# Refining a Minibinder Against a Hemerythrin Family Protein

A lone tyrosine stood at one edge of the binding site on the target, a hemerythrin family protein. Beside it ran a helical surface rich in glycine and alanine, bordered by charged side chains.

Target sequence: MSLLQWKPAYSLAIPSVDLEHREMIAMINECHQRIEEDAKPETIERYLGEIYTGIGAHFALEESMMRRAAYAEYEAHKQDHEELLDQIRDMMDLYDQDIEAGRRELQEKLSDWFGRHFATFDARLHDQLG

Starting minibinder: MFRRMSEEELADLFVSELSREFPGVSRRELRRLFERVKPYYQRIIERFVDDEEEYELFVDALIEAGRKILRVELQ

This is the structural model for those sequences.
């Protein structure tokens, strides 16, 4: 069972960005599936590393777009991005220390954050740019 | 007609920019980071980028991605 499903609210009507959102969702669902299958810790660590890198790259693209457009809420949006990256790093560190706590945190929080971020910050960005 | 950088030219730019900003990180580590980030943008550039202005946006984003990841990993 997938943790996240694509929703129309996740589309920003920019094909390159929509591809990024779909691929991030796929990576999160794959990681979630491996956790439910009780995969080896090194396999889960690899997926977490890929998710972290993909999220950082996605945020960098959005921030480049915001800078080019002189987006008024750039600093607030960037701060939200940085907070999420810090949280993902903290979840990866927790996983290294306590596998069960890390699994619970990832399953509970990653889905909520992505749903919130897409529905609020990204939607406002693309209403402004679009 | 605009010219895209070769992969090696792009890697050299990435490493050069970030080594200047993060002098404590070796060029070898920066090259490994480039290899981690490159596939994400390579798919998008191949499918969606048709002009020089868009290409420059994605090059800027690639370097910024390295910066963001290093900032978090070095904390």
């Amino acid at each position: 069972m997938s943790l996240l499903q694509w929703k129309p609210a996740y589309s920003l009507a920019i094909p390159s960005v929509d591809l990024e959102h779909r691929e991030m969702i796929a990576m999160i669902n794959e990681c979630h599936q491996r956790i439910e299958e009780d995969a080896k810790p090194e396999t889960i660590e690899r997926y977490l590393g890929e998710i972290y890198t993909g999220i950082g790259a996605h945020f960098a693209l959005e921030e480049s777009m915001m800078r080019r457009a002189a987006y008024a809420e750039y600093e607030a949006h960037k701060q939200d991005h940085e907070e999420l990256l810090d949280q993902i790093r903290d979840m990866m560190d927790l996983y290294d220390q306590d596998i069960e706590a890390g699994r619970r945190e990832l399953q509970e929080k990653l889905s909520d954050w992505f749903g919130r971020h897409f529905a609020t910050f990204d939607a406002r960005l693309h209403d402004q740019l679009g | 007609m605009f010219r895209r950088m070769s992969e090696e030219e792009l890697a050299d730019l990435f490493v050069s920019e970030l080594s200047r900003e993060f002098p404590g990180v070796s060029r070898r580590e920066l090259r490994r980071l480039f290899e981690r980030v490159k596939p994400y943008y390579q798919r998008i550039i191949e499918r969606f980028v048709d002009d020089e202005e868009e290409y420059e946006l994605f090059v800027d984003a690639l370097i910024e991605a390295g910066r963001k990841i290093l900032r978090v990993e070095l904390q």

All structures were predicted, and every judgment about binding came from evaluating those models rather than from experiment. Each design was made from the template, the best binder up to that point. Residues belong to the binder unless marked as the target's.

## Design 1: A65L

The A65L design was predicted to bind far more tightly. In helix 3, Ala65 had touched only target Ala57, whereas leucine also reached target Thr53 and Gly56. Glycine and alanine leave room on a helix surface, and the larger hydrophobic side chain probably filled it. This design became the template.

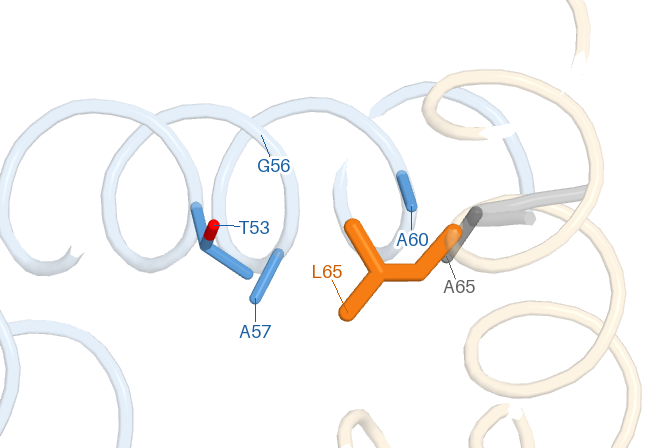
A65L is shown with the old side chain in gray, the new one in orange, and target Thr53, Gly56, Ala57 and Ala60 in blue. In every panel, a dashed line is a polar contact in that particular model; a bond that most other predictions lack is treated as absent in the text.

## Design 2: R36H+E54T+A61N

R36H+E54T+A61N was expected to reduce affinity sharply, and was dropped. Ala61 in helix 3 had rested against target Ala60 and Leu61, but asparagine found no stable partner. The binder shifted, bringing His36 to target Arg67 and Thr54 to target Arg46. A larger, polar residue may have fitted poorly at position 61, although that substitution was not isolated.

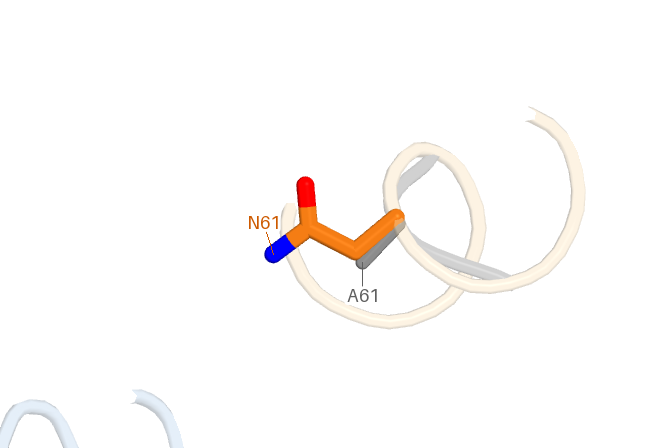
A61N is shown with the old binder laid onto the new pose.

## Design 3: M5L+Y40E+Q75R

With M5L+Y40E+Q75R, the binder was predicted to bind better, and all three were carried forward. The terminal Gln75 had made no lasting contact, while arginine formed salt bridges with target Asp86 and Asp90. Glu40 in helix 2 kept the tyrosine's contacts with target Thr53 and Ala57 but not Gly54, and loop position 5 stayed out of the interface. The new charge pairs were a plausible but unproven cause.

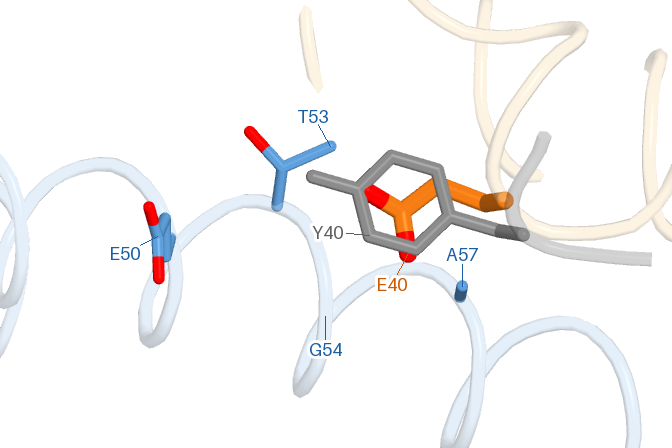
Y40E is shown beside target Glu50, Thr53, Gly54 and Ala57.

## Design 4: E40Y+Y41M+E54A+R75Q

E40Y+Y41M+E54A+R75Q left predicted binding about the same, so the template stood. Gln75 replaced the salt bridges with a hydrogen bond to target Asp86, Met41 lost a hydrogen bond to the backbone of target Ala57, and Ala54 left target Ile14. New contacts elsewhere, including a salt bridge from Glu53 to target Arg68, may have compensated.

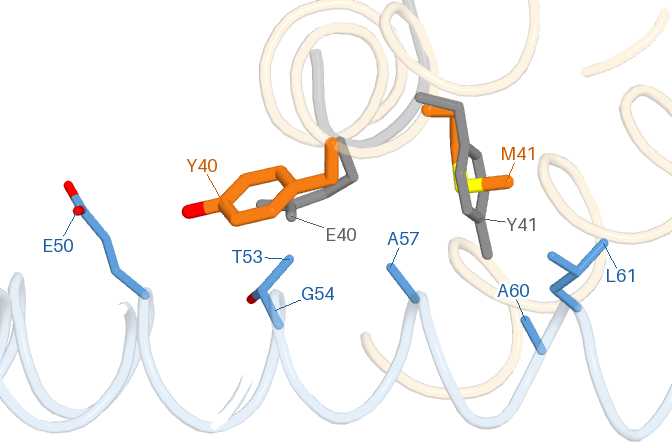
E40Y+Y41M appears with target Thr53, Gly54, Ala57 and their neighbors.

## Design 5: D60G+K68L+I69S+E73R

The helix 3 substitutions D60G+K68L+I69S+E73R were expected to hurt greatly and were discarded. They removed salt bridges from Asp60 to target Arg67, from Lys68 to target Glu63 and Glu82, and from Glu73 to target Arg89. Ser69 also lost the isoleucine's contact with target Tyr52. The combined loss of complementary charges probably mattered.

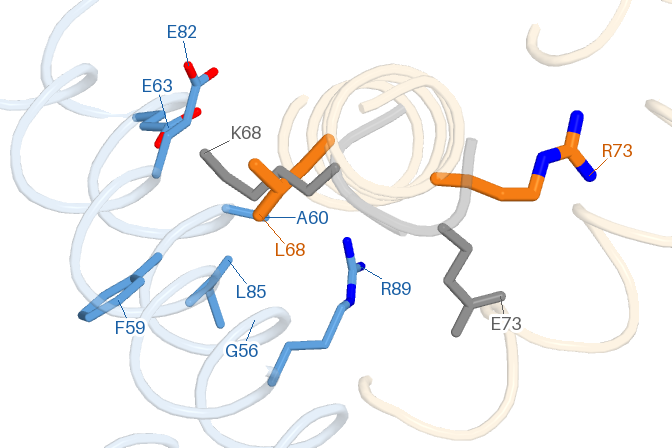
K68L+E73R is shown among target residues including Glu63, Glu82, Leu85 and Arg89.

## Design 6: I44W+F48Y+L57I+V72L

I44W+F48Y+L57I+V72L was expected to enhance affinity and became the template. In helix 2, position 44 exchanged target Ser16 and Glu20 for the nonpolar target Ala57 and Leu61. Tyr48 left target Leu19 for Leu61 and hydrogen-bonded to target Glu20, while Arg47 gained salt bridges.

In helix 3, Leu72 kept the valine's contacts with target Tyr52 and Arg89 and added Leu85 and Asp86, whereas Ile57 lost target Met65. Fuller packing by both helices may have explained the gain, but no substitution could be credited alone.

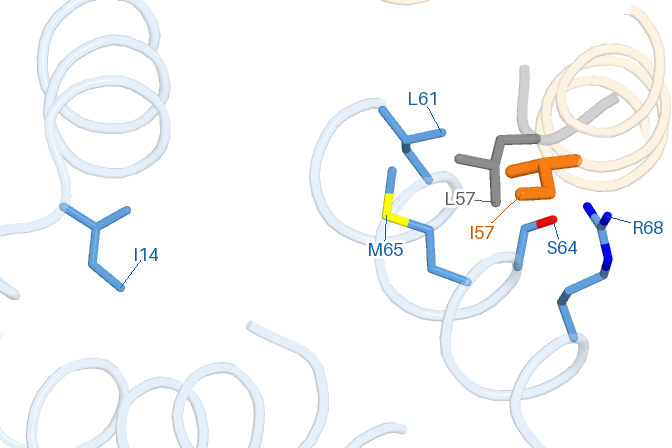
L57I appears with target Ile14, Leu61, Ser64, Met65 and Arg68.

## Design 7: A61L+E64Y+L72V

The A61L+E64Y+L72V design was predicted to bind far more weakly and was set aside. It could not be placed reliably on the target, so its contacts were unknown. In the template, Ala61 and Glu64 both lay against target Ala60, suggesting that bulkier residues might have crowded the helices apart.

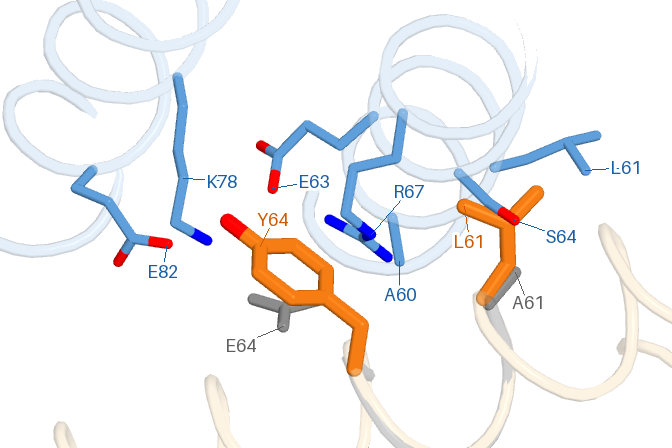
A61L+E64Y is laid onto the earlier pose, near target Ala60, Leu61, Glu63 and Lys78.

## Design 8: E64Y+L72Q+E73L

Much worse binding was predicted for E64Y+L72Q+E73L, and the template was retained. Again, no trustworthy pose emerged. Tyrosine could not reproduce the salt bridge from Glu64 to target Lys78, nor leucine the hydrogen bond from Glu73 to target Tyr52. Its presence in both this design and the previous one made E64Y a suspect, though it was never tested alone.

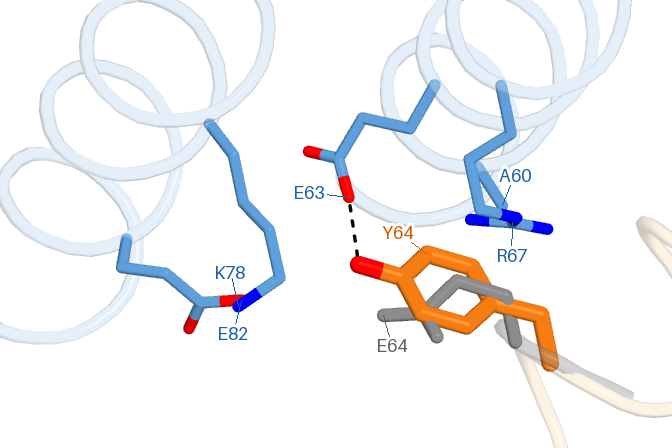
E64Y is shown with target Ala60, Glu63, Arg67, Lys78 and Glu82.

## Design 9: R47K

R47K was expected neither to help nor to hurt, and was not adopted. Like arginine, lysine at this helix 2 position formed salt bridges with target Glu20 and Glu23. Either positive side chain apparently suited the acidic pair.

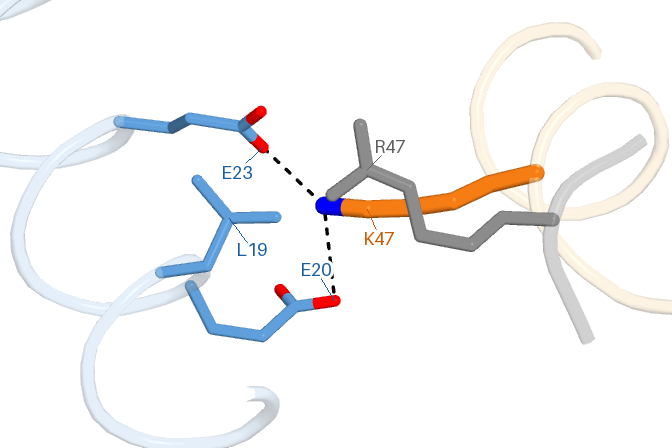
R47K appears beside target Leu19, Glu20 and Glu23.

## Design 10: E40Y

Predicted affinity was essentially unchanged by E40Y, so Glu40 stayed. Glutamate had touched target Ala57, and tyrosine also covered target Thr53 and Gly54. That extra packing may have been offset elsewhere, as Arg47 lost its salt bridge to target Glu20 and Ala61 its contact with target Ala60.

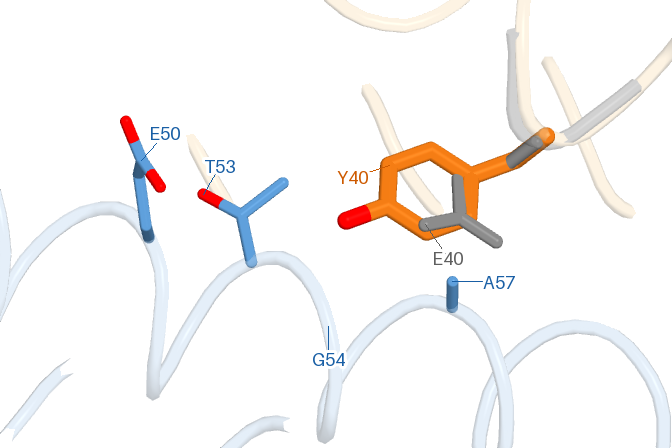
E40Y is shown with target Glu50, Thr53, Gly54 and Ala57.

## Design 11: I57Q

The I57Q design was predicted to bind about as well as the template and did not replace it. Glutamine traded contact with target Arg68 for Met65 while staying against target Ser64. The hydrogen bond to that serine came from the binder's backbone, which may explain the tolerance.

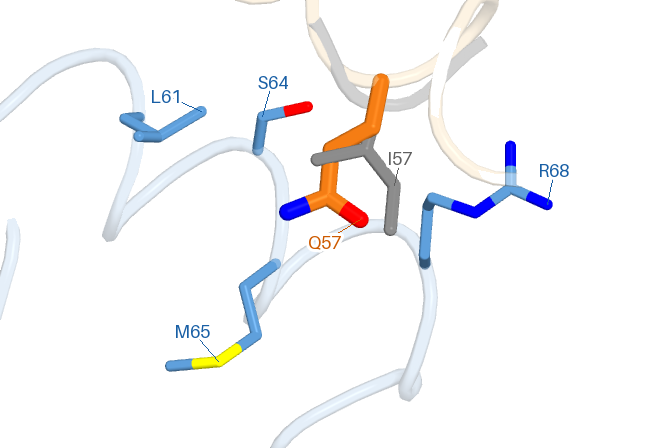
I57Q appears with target Leu61, Ser64, Met65 and Arg68.

## Design 12: R47K+Y48L+F58Y+L72R

R47K+Y48L+F58Y+L72R was expected to reduce affinity and was not kept. Leu48 lost the tyrosine's contacts with target Glu20 and Leu61, Lys47 paired only with target Glu23, and Tyr58 remained against target Leu61. Arg72 gained salt bridges to target Glu82 and Asp86, but the losses along helix 2 perhaps outweighed them.

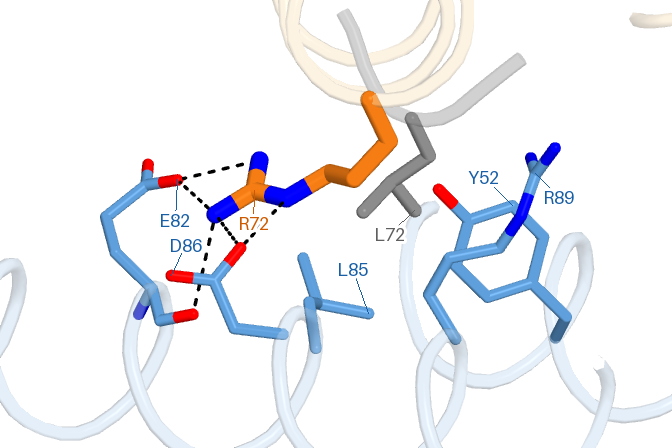
L72R is shown among target Tyr52, Glu82, Leu85, Asp86 and Arg89.

## Design 13: I57E

I57E made no appreciable difference to predicted binding, and Ile57 remained. Glutamate kept the backbone hydrogen bond to target Ser64 and added a salt bridge with target Arg68, while Arg47 lost its bridge to target Glu20. An added charge pair thus did not guarantee a net gain.

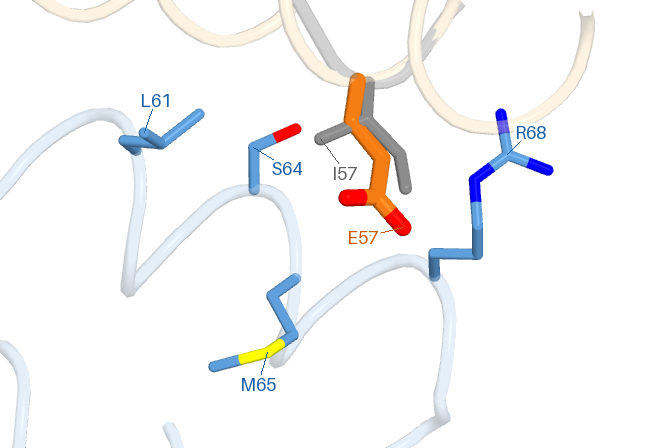
I57E appears beside target Leu61, Ser64, Met65 and Arg68.

## Design 14: F58V

With F58V, the binder was predicted to bind about as tightly, leaving the template in place. Phe58 in helix 3 had leaned on target Leu61, which valine only grazed. The ring may have been dispensable because Trp44, Tyr48 and Ala61 also covered that leucine.

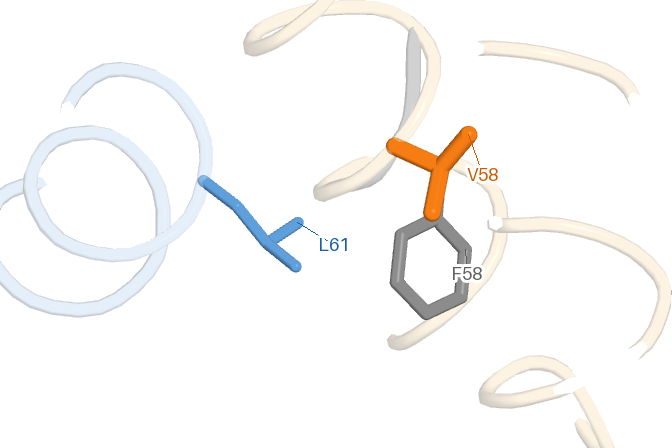
F58V is shown next to target Leu61.

## Design 15: R36W+E40S+A61V+E73L

R36W+E40S+A61V+E73L was expected to hurt severely and was rejected. Ser40 no longer reached target Ala57, and Leu73 gave up both packing and hydrogen bonding with target Tyr52. Trp36 in helix 2 kept a hydrogen bond to target Thr53 and added contacts with target Gly49 and Glu50. Val61 retained alanine's partners, although its branched side chain may have disturbed the fit.

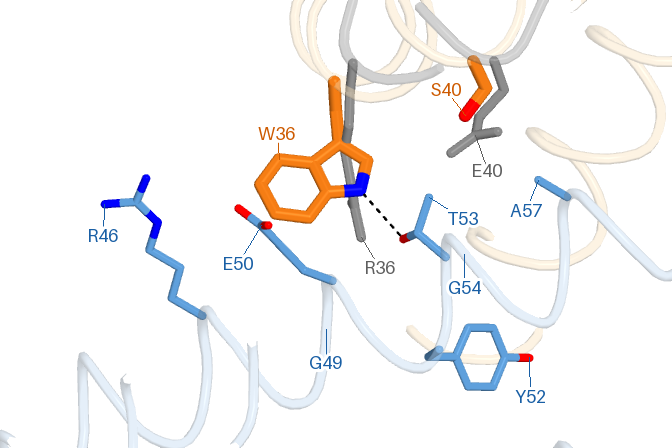
R36W+E40S appears with target residues including Gly49, Glu50, Thr53 and Ala57.

## Design 16: R36E+E40D+L65Y+L72F

The R36E+E40D+L65Y+L72F design was predicted to bind more weakly and was not retained. Glu36 lost the hydrogen bond to target Thr53, which Tyr65 now touched, and the shorter Asp40 scarcely reached target Ala57. Phe72 exchanged target Leu85 and Asp86 for Met92. Nearby, Arg71 lost its salt bridge to target Asp86 and Glu73 its hydrogen bond to target Tyr52, hinting that the new rings had unsettled helix 3.

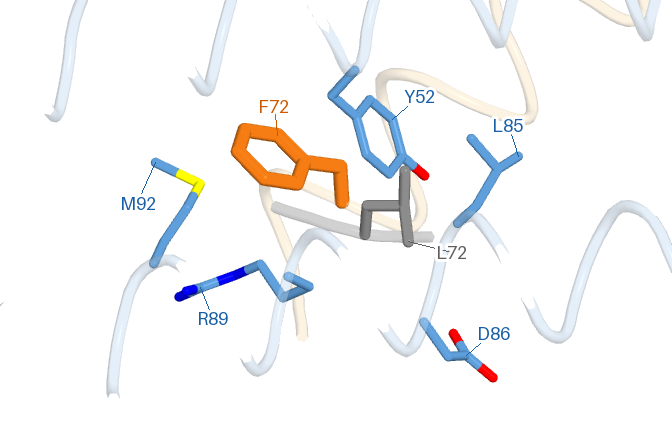
L72F is shown among target Tyr52, Leu85, Asp86, Arg89 and Met92.

## What the predictions favored

Design 6 was the best overall. It carried M5L+Y40E+I44W+F48Y+L57I+A65L+V72L+Q75R and was predicted to bind far more tightly than the starting minibinder, with a confidently modelled interface.

Final sequence: MFRRLSEEELADLFVSELSREFPGVSRRELRRLFERVKPEYQRWIERYVDDEEEYEIFVDALIELGRKILRLELR

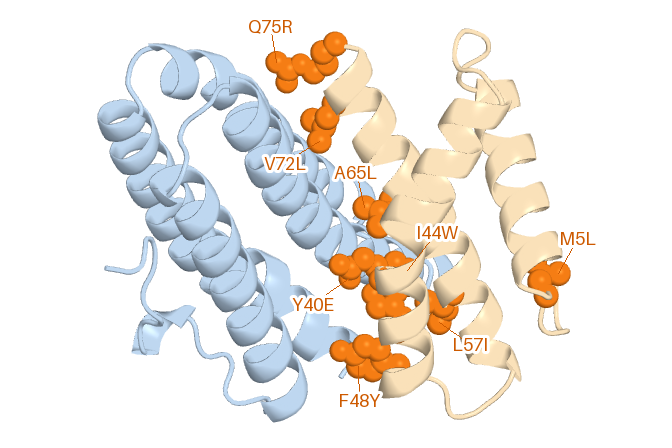
The final complex shows the target in pale blue and the binder in pale orange, with side chains that differ from the start as orange spheres.

The predictions favored a nonpolar center fitted to the target's small side chains. Leu65, over target Gly56 and Ala57, had the clearest support, and alanine appeared to suit position 61. Trp44 and Tyr48 around target Leu61, and Leu72 beside target Tyr52, were supported as a group.

Around that center, the models favored complementary charges: acidic residues at 60 and 64 facing target Arg67 and Lys78, and basic residues at 47, 68, 71 and 75 facing the target's glutamates and aspartates. Positions 40, 47, 57 and 58 tolerated the single substitutions tried.

The predictions argued against enlarging Ala61, placing tyrosine at 64, or stripping the polar contacts of Asp60, Lys68 and Glu73, although each of these cautions rested on designs with several substitutions.